Engineer: The target is a Lactobacillaceae protein containing the first C-terminal domain of the rRNA methyltransferase RsmF.

Target: EQLELWQAFSQELVGTDLFASADLKLVGDYLYYSPKTWPRLANLRYLRPGLLLGVFKKKRFEPSYTLALALKPSQVKRVLAVSESEWENYVKGNVLTTVSSQKNGWYLLTCQQKGFAFGKKVNQQIKNFFPKALRFY

Starting nanobody: QVQLVESGGGLVQAGGSLRLSCGASGTIVIFFATGWYRQASGKQRELVASIFINGFTLYADSVKGRFTISRDNAKNTVYLQMNSLKPEDTAVYYCKAVTFPRHPANSYWGQGTQVTVSS

Here is the predicted structure of the unmutated complex.
């Protein structure tokens, strides 16, 4: 079920219930967080009527870049720090190479200790999920 | 509806400086990113610099070290400081901003401001 996919992703990424299930709203395949009282998250106060958490695809959940901007790196268990050069390449749509031995899966990507996107680690690569509409190239 | 207004263009000699401004008017909207593009006569529009909501910046290689993008949140204005200008920087400079939509991002363009750098 879609809720189980979100719960699995959320547990792996943050390990806590930052986004209470009662505040989740599904619109089509898009999952939003829309609480009555907004907790303090990075940039969250300007994303009304709700924070887009991600989209459900065939039997998987893909996190949104807006979720990446809303999370503080200190709230996240699965973080990969990248250099400024790697940040530039990622926001241009390129796949990154990593030497990290961490498990495969979704990671919050950070540069200069600030989250900027999610990337999916597959062995020595970080697959690119940065939205084309947000590229400035 | 959001309207972007550029200002600060003009004629300057090579080696000089200009500061472009991009102000937003209309409905209060939070931008994910704001940036500057330029288009020289007969050429394709190209990205010059961008600043993201989280403070990160990105520059075209041709302007790194010479141009600086910054944001004044109180004035809802984005600036492009252009130093050490060269004749090849001559172009119409456009401000672009992108918002947080549910699906494809909505983007807005300004009308452009001419920058001319004489040799």
């Amino acid at each position: 079920e879609q809720l189980e996919l979100w719960q699995a992703f959320s547990q792996e990424l943050v390990g806590t219930d930052l986004f209470a299930s009662a505040d989740l709203k599904l619109v089509g395949d898009y999952l939003y967080y829309s609480p009555k009282t907004w907790p303090r998250l990075a940039n969250l106060r300007y994303l009304r009527p709700g924070l887009l958490l991600g989209v459900f695809k065939k039997k998987r959940f893909e996190p949104s870049y807006t979720l990446a901007l809303a999370l503080k790196p200190s709230q996240v268990k699965r973080v990969l720090a990248v250099s400024e050069s790697e940040w530039e390449n990622y926001v241009k749509g390129n796949v990154l190479t990593t030497v990290s031995s961490q498990k495969n899966g979704w990671y919050l990507l950070t540069c200069q200790q600030k989250g900027f996107a999610f990337g999916k680690k597959v062995n020595q690569q970080i697959k690119n999920f940065f939205p084309k509409a947000l590229r400035f190239y | 509806q959001v309207q972007l207004v550029e200002s600060g263009g003009g004629l300057v000699q090579a080696g000089g400086s200009l500061r472009l401004s991009c102000g937003a008017s209309g409905t209060i909207v939070i931008f994910f990113a704001t940036g500057w593009y330029r288009q020289a006569s007969g050429k394709q529009r190209e990205l010059v610099a961008s600043i993201f909501i989280n403070g990160f910046t990105l520059y075209a290689d041709s302007v790194k070290g010479r141009f600086t993008i910054s944001r004044d949140n109180a004035k809802n204005t984005v600036y492009l400081q252009m130093n050490s200008l060269k004749p090849e920087d001559t172009a119409v400079y456009y401000c672009k901003a992108v918002t947080f939509p549910r699906h494809p991002a909505n983007s807005y363009w300004g009308q452009g401001t001419q920058v001319t750098v004489s040799s």

What is the site like?

Analyst: It is largely hydrophobic. Numbering each chain sequentially, the binder's CDR2 lies against target Trp87, Phe116 and Phe130, and CDR1 against Tyr65 and Leu69. CDR3 reaches target Leu134, and the framework covers Phe136. All structures and binding effects here are computed, with nothing measured.

Engineer: Does F31L in CDR1 favour binding or disfavour it?

Analyst: It is predicted to favour it, so this mutant becomes the parent, our running best. Neither side chain holds a steady target contact. Binder Lys96 gains contact with target Phe136, while binder Lys64 loses its salt bridge to Glu88 and His103 leaves target Tyr30. These shifts don't clearly explain the gain.

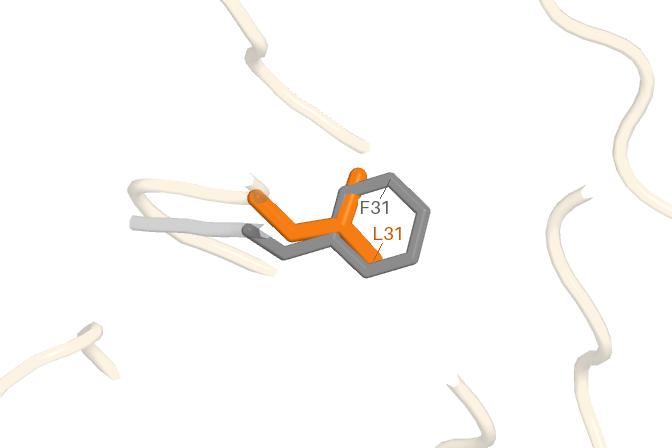
F31L, with old side chain gray and new orange; target residues, otherwise blue, are too distant to appear. In every panel, a dashed line is a polar contact in that particular model; some don't hold up in repeat predictions, and the text doesn't count them.

Engineer: Does F56E/K96W, in CDR2 and CDR3, strengthen binding?

Analyst: No, predicted binding gets far weaker, and the mutant cannot be placed reliably. In the parent, Phe56 rests against target Trp87, Cys111, Lys114 and Phe116, and Lys96 against Phe136. Burying a carboxylate may be costly, or tryptophan may crowd the interface.

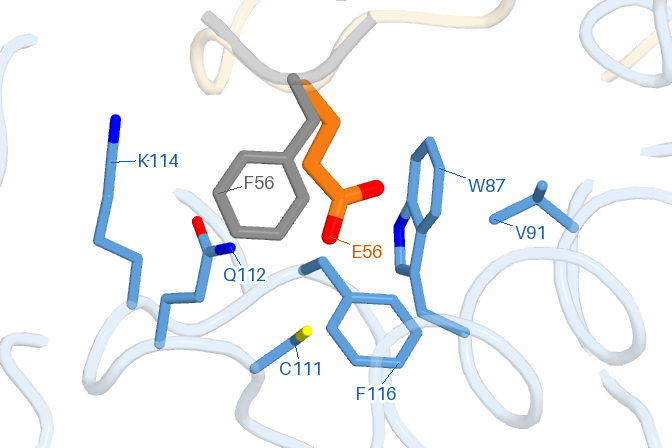
F56E laid onto the parent's pose, near target Trp87, Cys111 and Phe116.

Engineer: What's the effect of F52G/I53F in CDR2?

Analyst: Strongly negative, by prediction, with no dependable pose. The parent's Phe52 contacts target Trp87 and Phe130, and its Ile53 meets Leu69. Glycine removes a ring and loosens the backbone, while phenylalanine adds bulk next door. Either could be responsible.

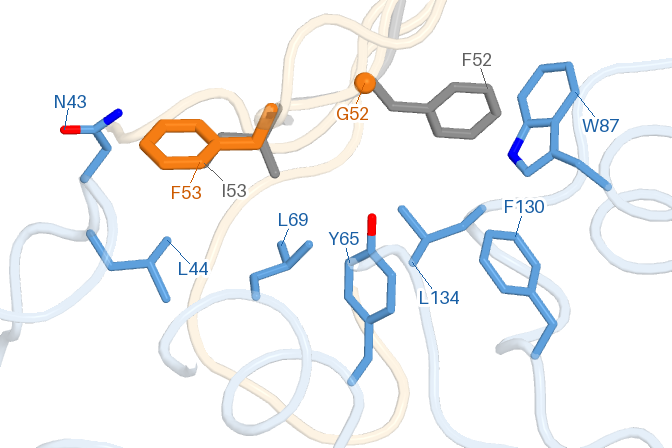
F52G/I53F near target Leu69, Trp87 and Phe130.

Engineer: Does F52Y/F56L reduce the binder's hold?

Analyst: No, the modelled hold becomes firmer, and this is the new parent. Binder Tyr52 keeps target Trp87 and Phe130, adding contact with Leu134 and a hydrogen bond to its backbone. Binder Leu56 retains phenylalanine's partners and adds Gln112. Elsewhere, binder Thr57 gains a backbone hydrogen bond to Trp87 and the Lys64 salt bridge returns, though binder Asn54 loses a backbone bond to target Lys114. The added hydroxyl and the smaller leucine may both help, but their effects aren't separated.

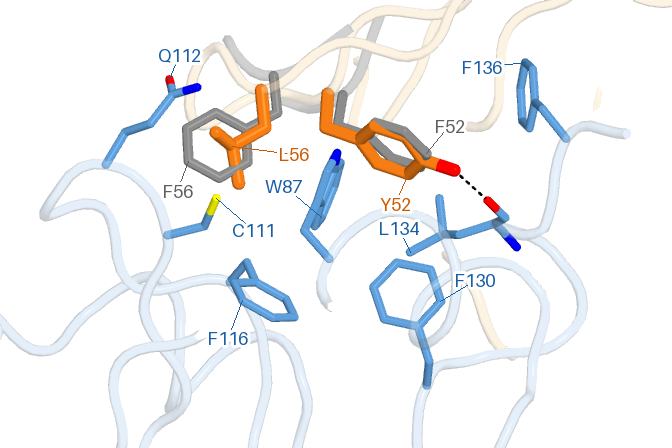
F52Y/F56L among target Trp87, Gln112, Phe130 and Leu134.

Engineer: Would T34M in CDR1 count as affinity-maturing?

Analyst: No, predicted affinity stays about flat, so the parent stands. Threonine and methionine both only graze target Phe136. Binder Arg102 picks up target Tyr32, without evident benefit.

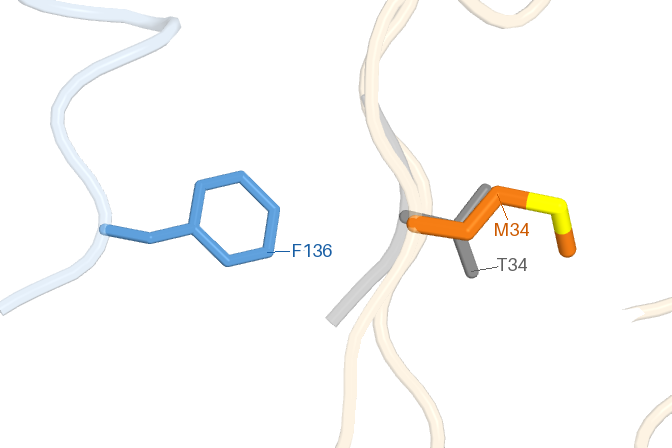
T34M beside target Phe136.

Engineer: Is N54D in CDR2 favourable or unfavourable?

Analyst: Highly unfavourable in the prediction, which yields no trustworthy pose. The parent's Asn54 hydrogen-bonds to the backbone of target Gly115. Aspartate has a similar shape but lacks the amide donor, so it probably loses that bond and puts a charge beside a backbone carbonyl.

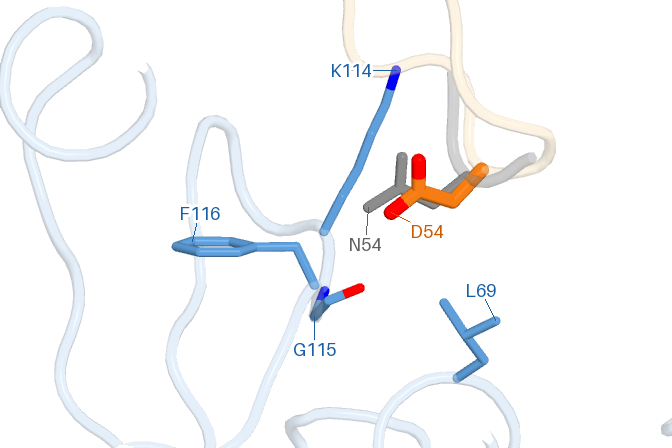
N54D laid onto the parent's pose, near target Lys114, Gly115 and Phe116.

Engineer: Does F32Y/L56Y, in CDR1 and CDR2, make binding stronger?

Analyst: No, computed binding is much weaker. Binder residue 32 keeps target Tyr65, Thr66 and Leu69. Binder Tyr56 bonds to the backbone of target Cys111 but gives up Gln112 and Phe116. The binder also loses its Thr57 bond, its Lys64 salt bridge and Tyr52's packing against Leu134. Tyrosine may fit poorly at 56, though a buried hydroxyl at 32 could also cost.

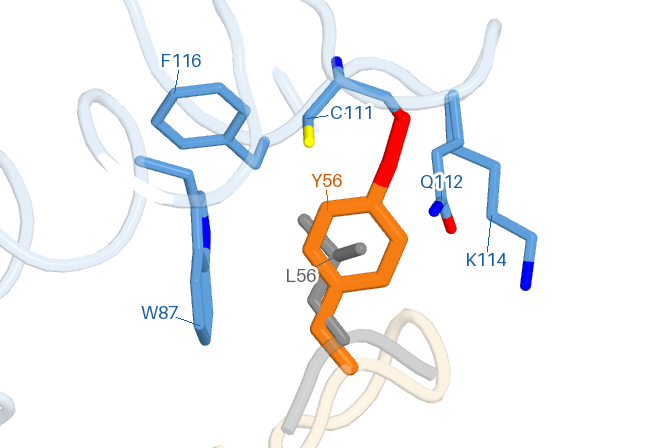
L56Y near target Cys111, Gln112 and Phe116.

Engineer: What is the effect of T34I?

Analyst: Neutral, as modelled, so it isn't kept. Isoleucine merely brushes target Phe136, like threonine and methionine, suggesting that this side chain contributes little to the interface.

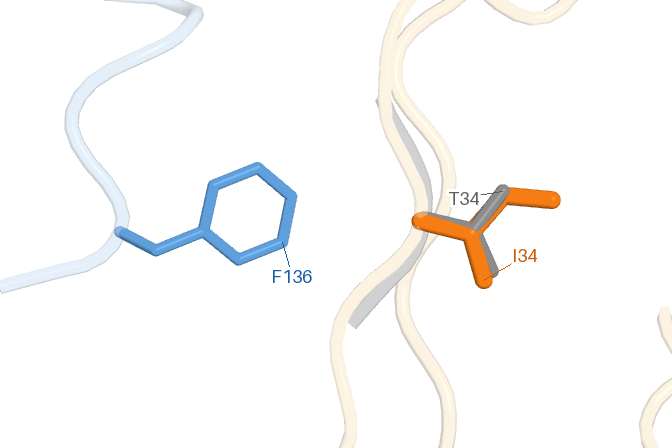
T34I beside target Phe136.

Engineer: Does A33G in CDR1 loosen the hold?

Analyst: No, the predicted hold is about the same, and the parent stays. Without the methyl, packing against target Phe136 fades, and binder Leu58 also leaves Val91. New contacts from binder Phe32 to Leu134 and Tyr52 to Phe136 may compensate.

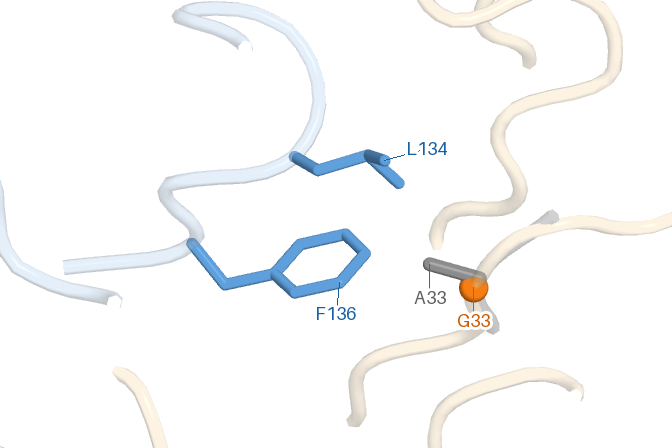
A33G near target Leu134 and Phe136.

Engineer: Would L56V mature affinity?

Analyst: No, it sharply erodes predicted affinity. Valine keeps target Trp87 and Lys114 but loses Cys111, Gln112 and Phe116, and the binder's Thr57 bond and Lys64 salt bridge disappear. Being hydrophobic seems insufficient here: valine is shorter and branches nearer the backbone, probably leaving the pocket underfilled.

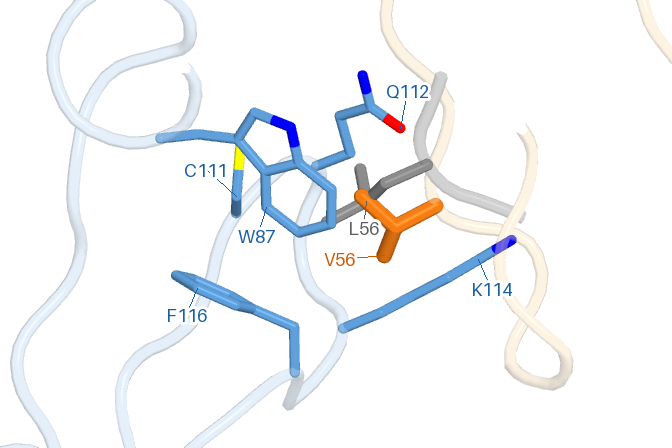
L56V among target Trp87, Cys111, Gln112, Lys114 and Phe116.

Engineer: Does V29I/N54D/G55E/K96N, spanning all three CDRs, favour binding or disfavour it?

Analyst: It is expected to disfavour it heavily, and the pose is uncertain. In the parent, Val29 has no stable partner, Gly55 skims target Lys114, and Lys96 meets Phe136. N54D, which threatens the bond to target Gly115, is damaging alone and may suffice here. The other replacements can't be judged individually.

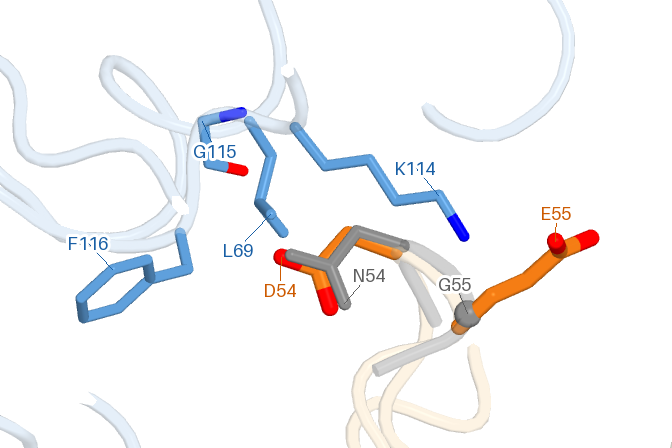
N54D/G55E laid onto the parent's pose, near target Lys114 and Gly115.

Engineer: Does A33T/T34M/L58I/H103P strengthen binding?

Analyst: Yes, predicted binding strengthens, and all four pass into the new parent. Binder residue 33 switches from target Phe136 to Leu134, which binder Phe32 also gains. In CDR2, Ile58 keeps target Glu88 but trades Trp87 and Val91 for Lys92 and Phe136. Binder Met34 and CDR3's Pro103 make no lasting contact. Meanwhile, binder Ile53 leaves Leu69, and binder Lys96 and Val98 leave Phe136. Repacking around Leu134 and Phe136 may explain the gain, but no single replacement earns the credit, and T34M alone looks neutral.

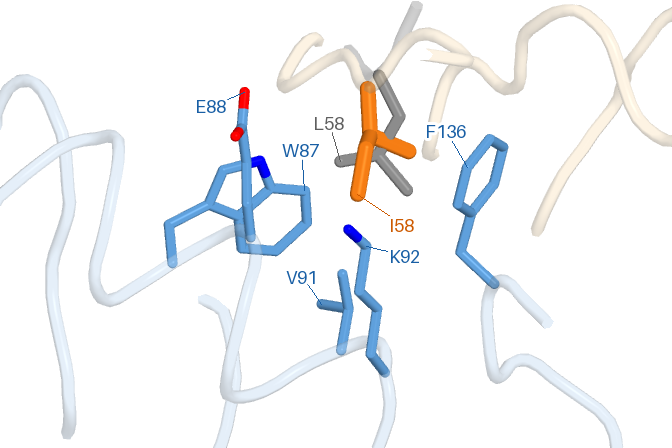
L58I among target Trp87, Glu88, Lys92 and Phe136.

Engineer: What's the effect of A105S in CDR3?

Analyst: Negative, by prediction. Alanine and serine both sit at the fringe of target Ala133, so the contacts don't account for the loss.

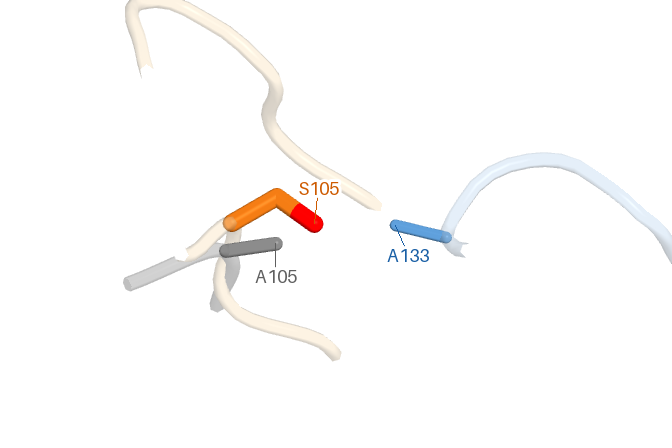
A105S beside target Ala133.

Engineer: Does Y52S/I58A reduce the hold?

Analyst: Yes, the modelled hold is greatly reduced, and the binder shifts. Its Ser52 keeps neither tyrosine's packing nor its hydrogen bond, and Ala58 meets only target Trp87. The binder's Thr57 bond and Lys64 salt bridge go too. New contacts with target Phe136 and Tyr137 apparently cannot make up for shrinking two interface side chains.

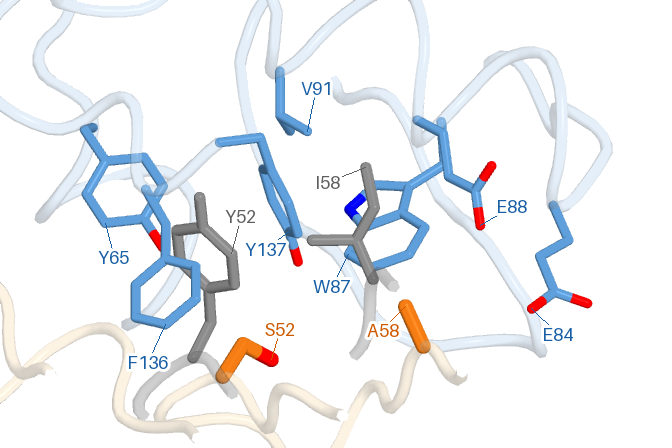
Y52S/I58A with target Trp87, Glu88, Phe136 and Tyr137.

Engineer: Would L56F/P101I be an affinity-maturing change?

Analyst: No, it erodes computed affinity. Binder Phe56 loses target Gln112, and the Thr57 bond disappears, although binder Ile58 and Pro103 gain target Trp87 and Leu52, respectively. In CDR3, Ile101 grazes target Arg48 and Pro49, where proline has no steady partner. This fits a preference for leucine at 56, but losing proline's rigidity could also matter.

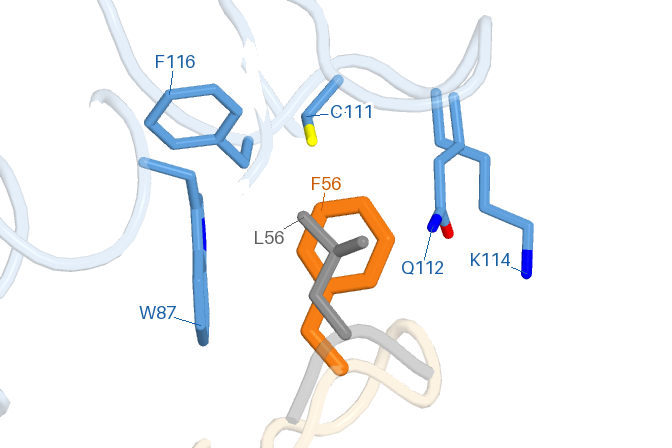
L56F near target Trp87, Gln112 and Phe116.

Engineer: Does R102G/A105S in CDR3 help binding or hinder it?

Analyst: It is predicted to hinder it. The parent's Arg102 hydrogen-bonds to target Tyr32, whereas glycine only brushes target Leu52. Binder Ile58 gains Trp87. The lost bond may matter, but A105S is unfavourable alone, so arginine's share is unclear.

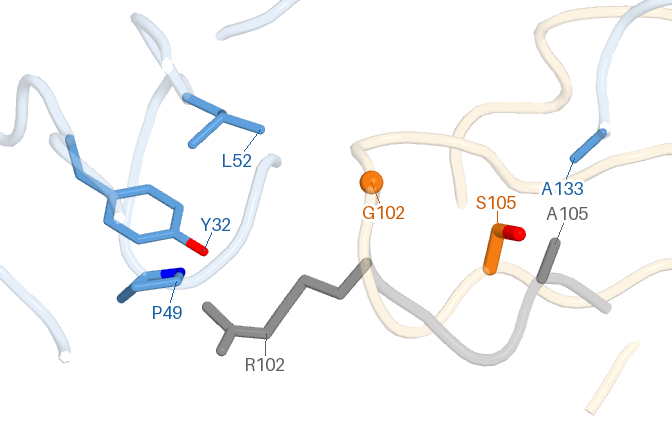
R102G/A105S near target Tyr32, Leu52 and Ala133.

Engineer: Which design is best overall?

Analyst: The one carrying F31L/A33T/T34M/F52Y/F56L/L58I/H103P. It is predicted to bind far better than the start, with a confidently modelled interface.

Final sequence: QVQLVESGGGLVQAGGSLRLSCGASGTIVILFTMGWYRQASGKQRELVASIYINGLTIYADSVKGRFTISRDNAKNTVYLQMNSLKPEDTAVYYCKAVTFPRPPANSYWGQGTQVTVSS

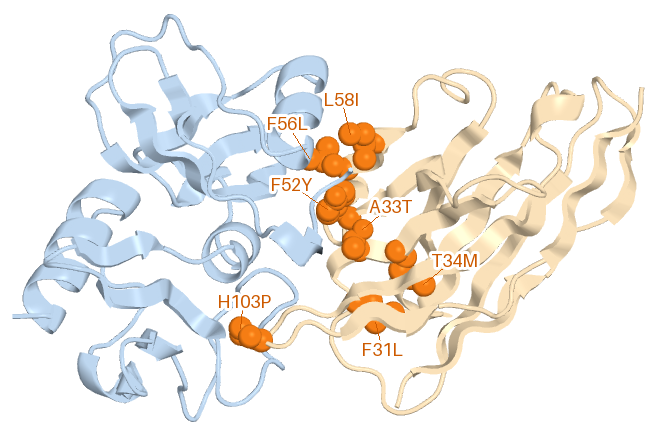
The final complex, target pale blue and binder pale orange, with side chains that differ from the start as orange spheres.

Engineer: What does this target want from a binder?

Analyst: The predictions favour a closely fitted CDR2. That means an aromatic at 52 against target Trp87 and Phe130, with tyrosine also bonding to Leu134; asparagine at 54 for the Gly115 backbone; and leucine at 56, reaching Cys111, Gln112 and Phe116.

Around that core, the favoured design covers target Leu134 with binder Phe32, Thr33, Val98 and Phe100, and target Phe136 with binder Leu47, Ser50 and Ile58. Its Thr57, Lys64 and Arg102 add polar links, while position 34 tolerates several side chains.

The predictions argue against aspartate at 54, valine at 56 and serine at 105. Small residues at 52 and glutamate or aromatics at 56 also look unfavourable, though that evidence comes only from combined replacements.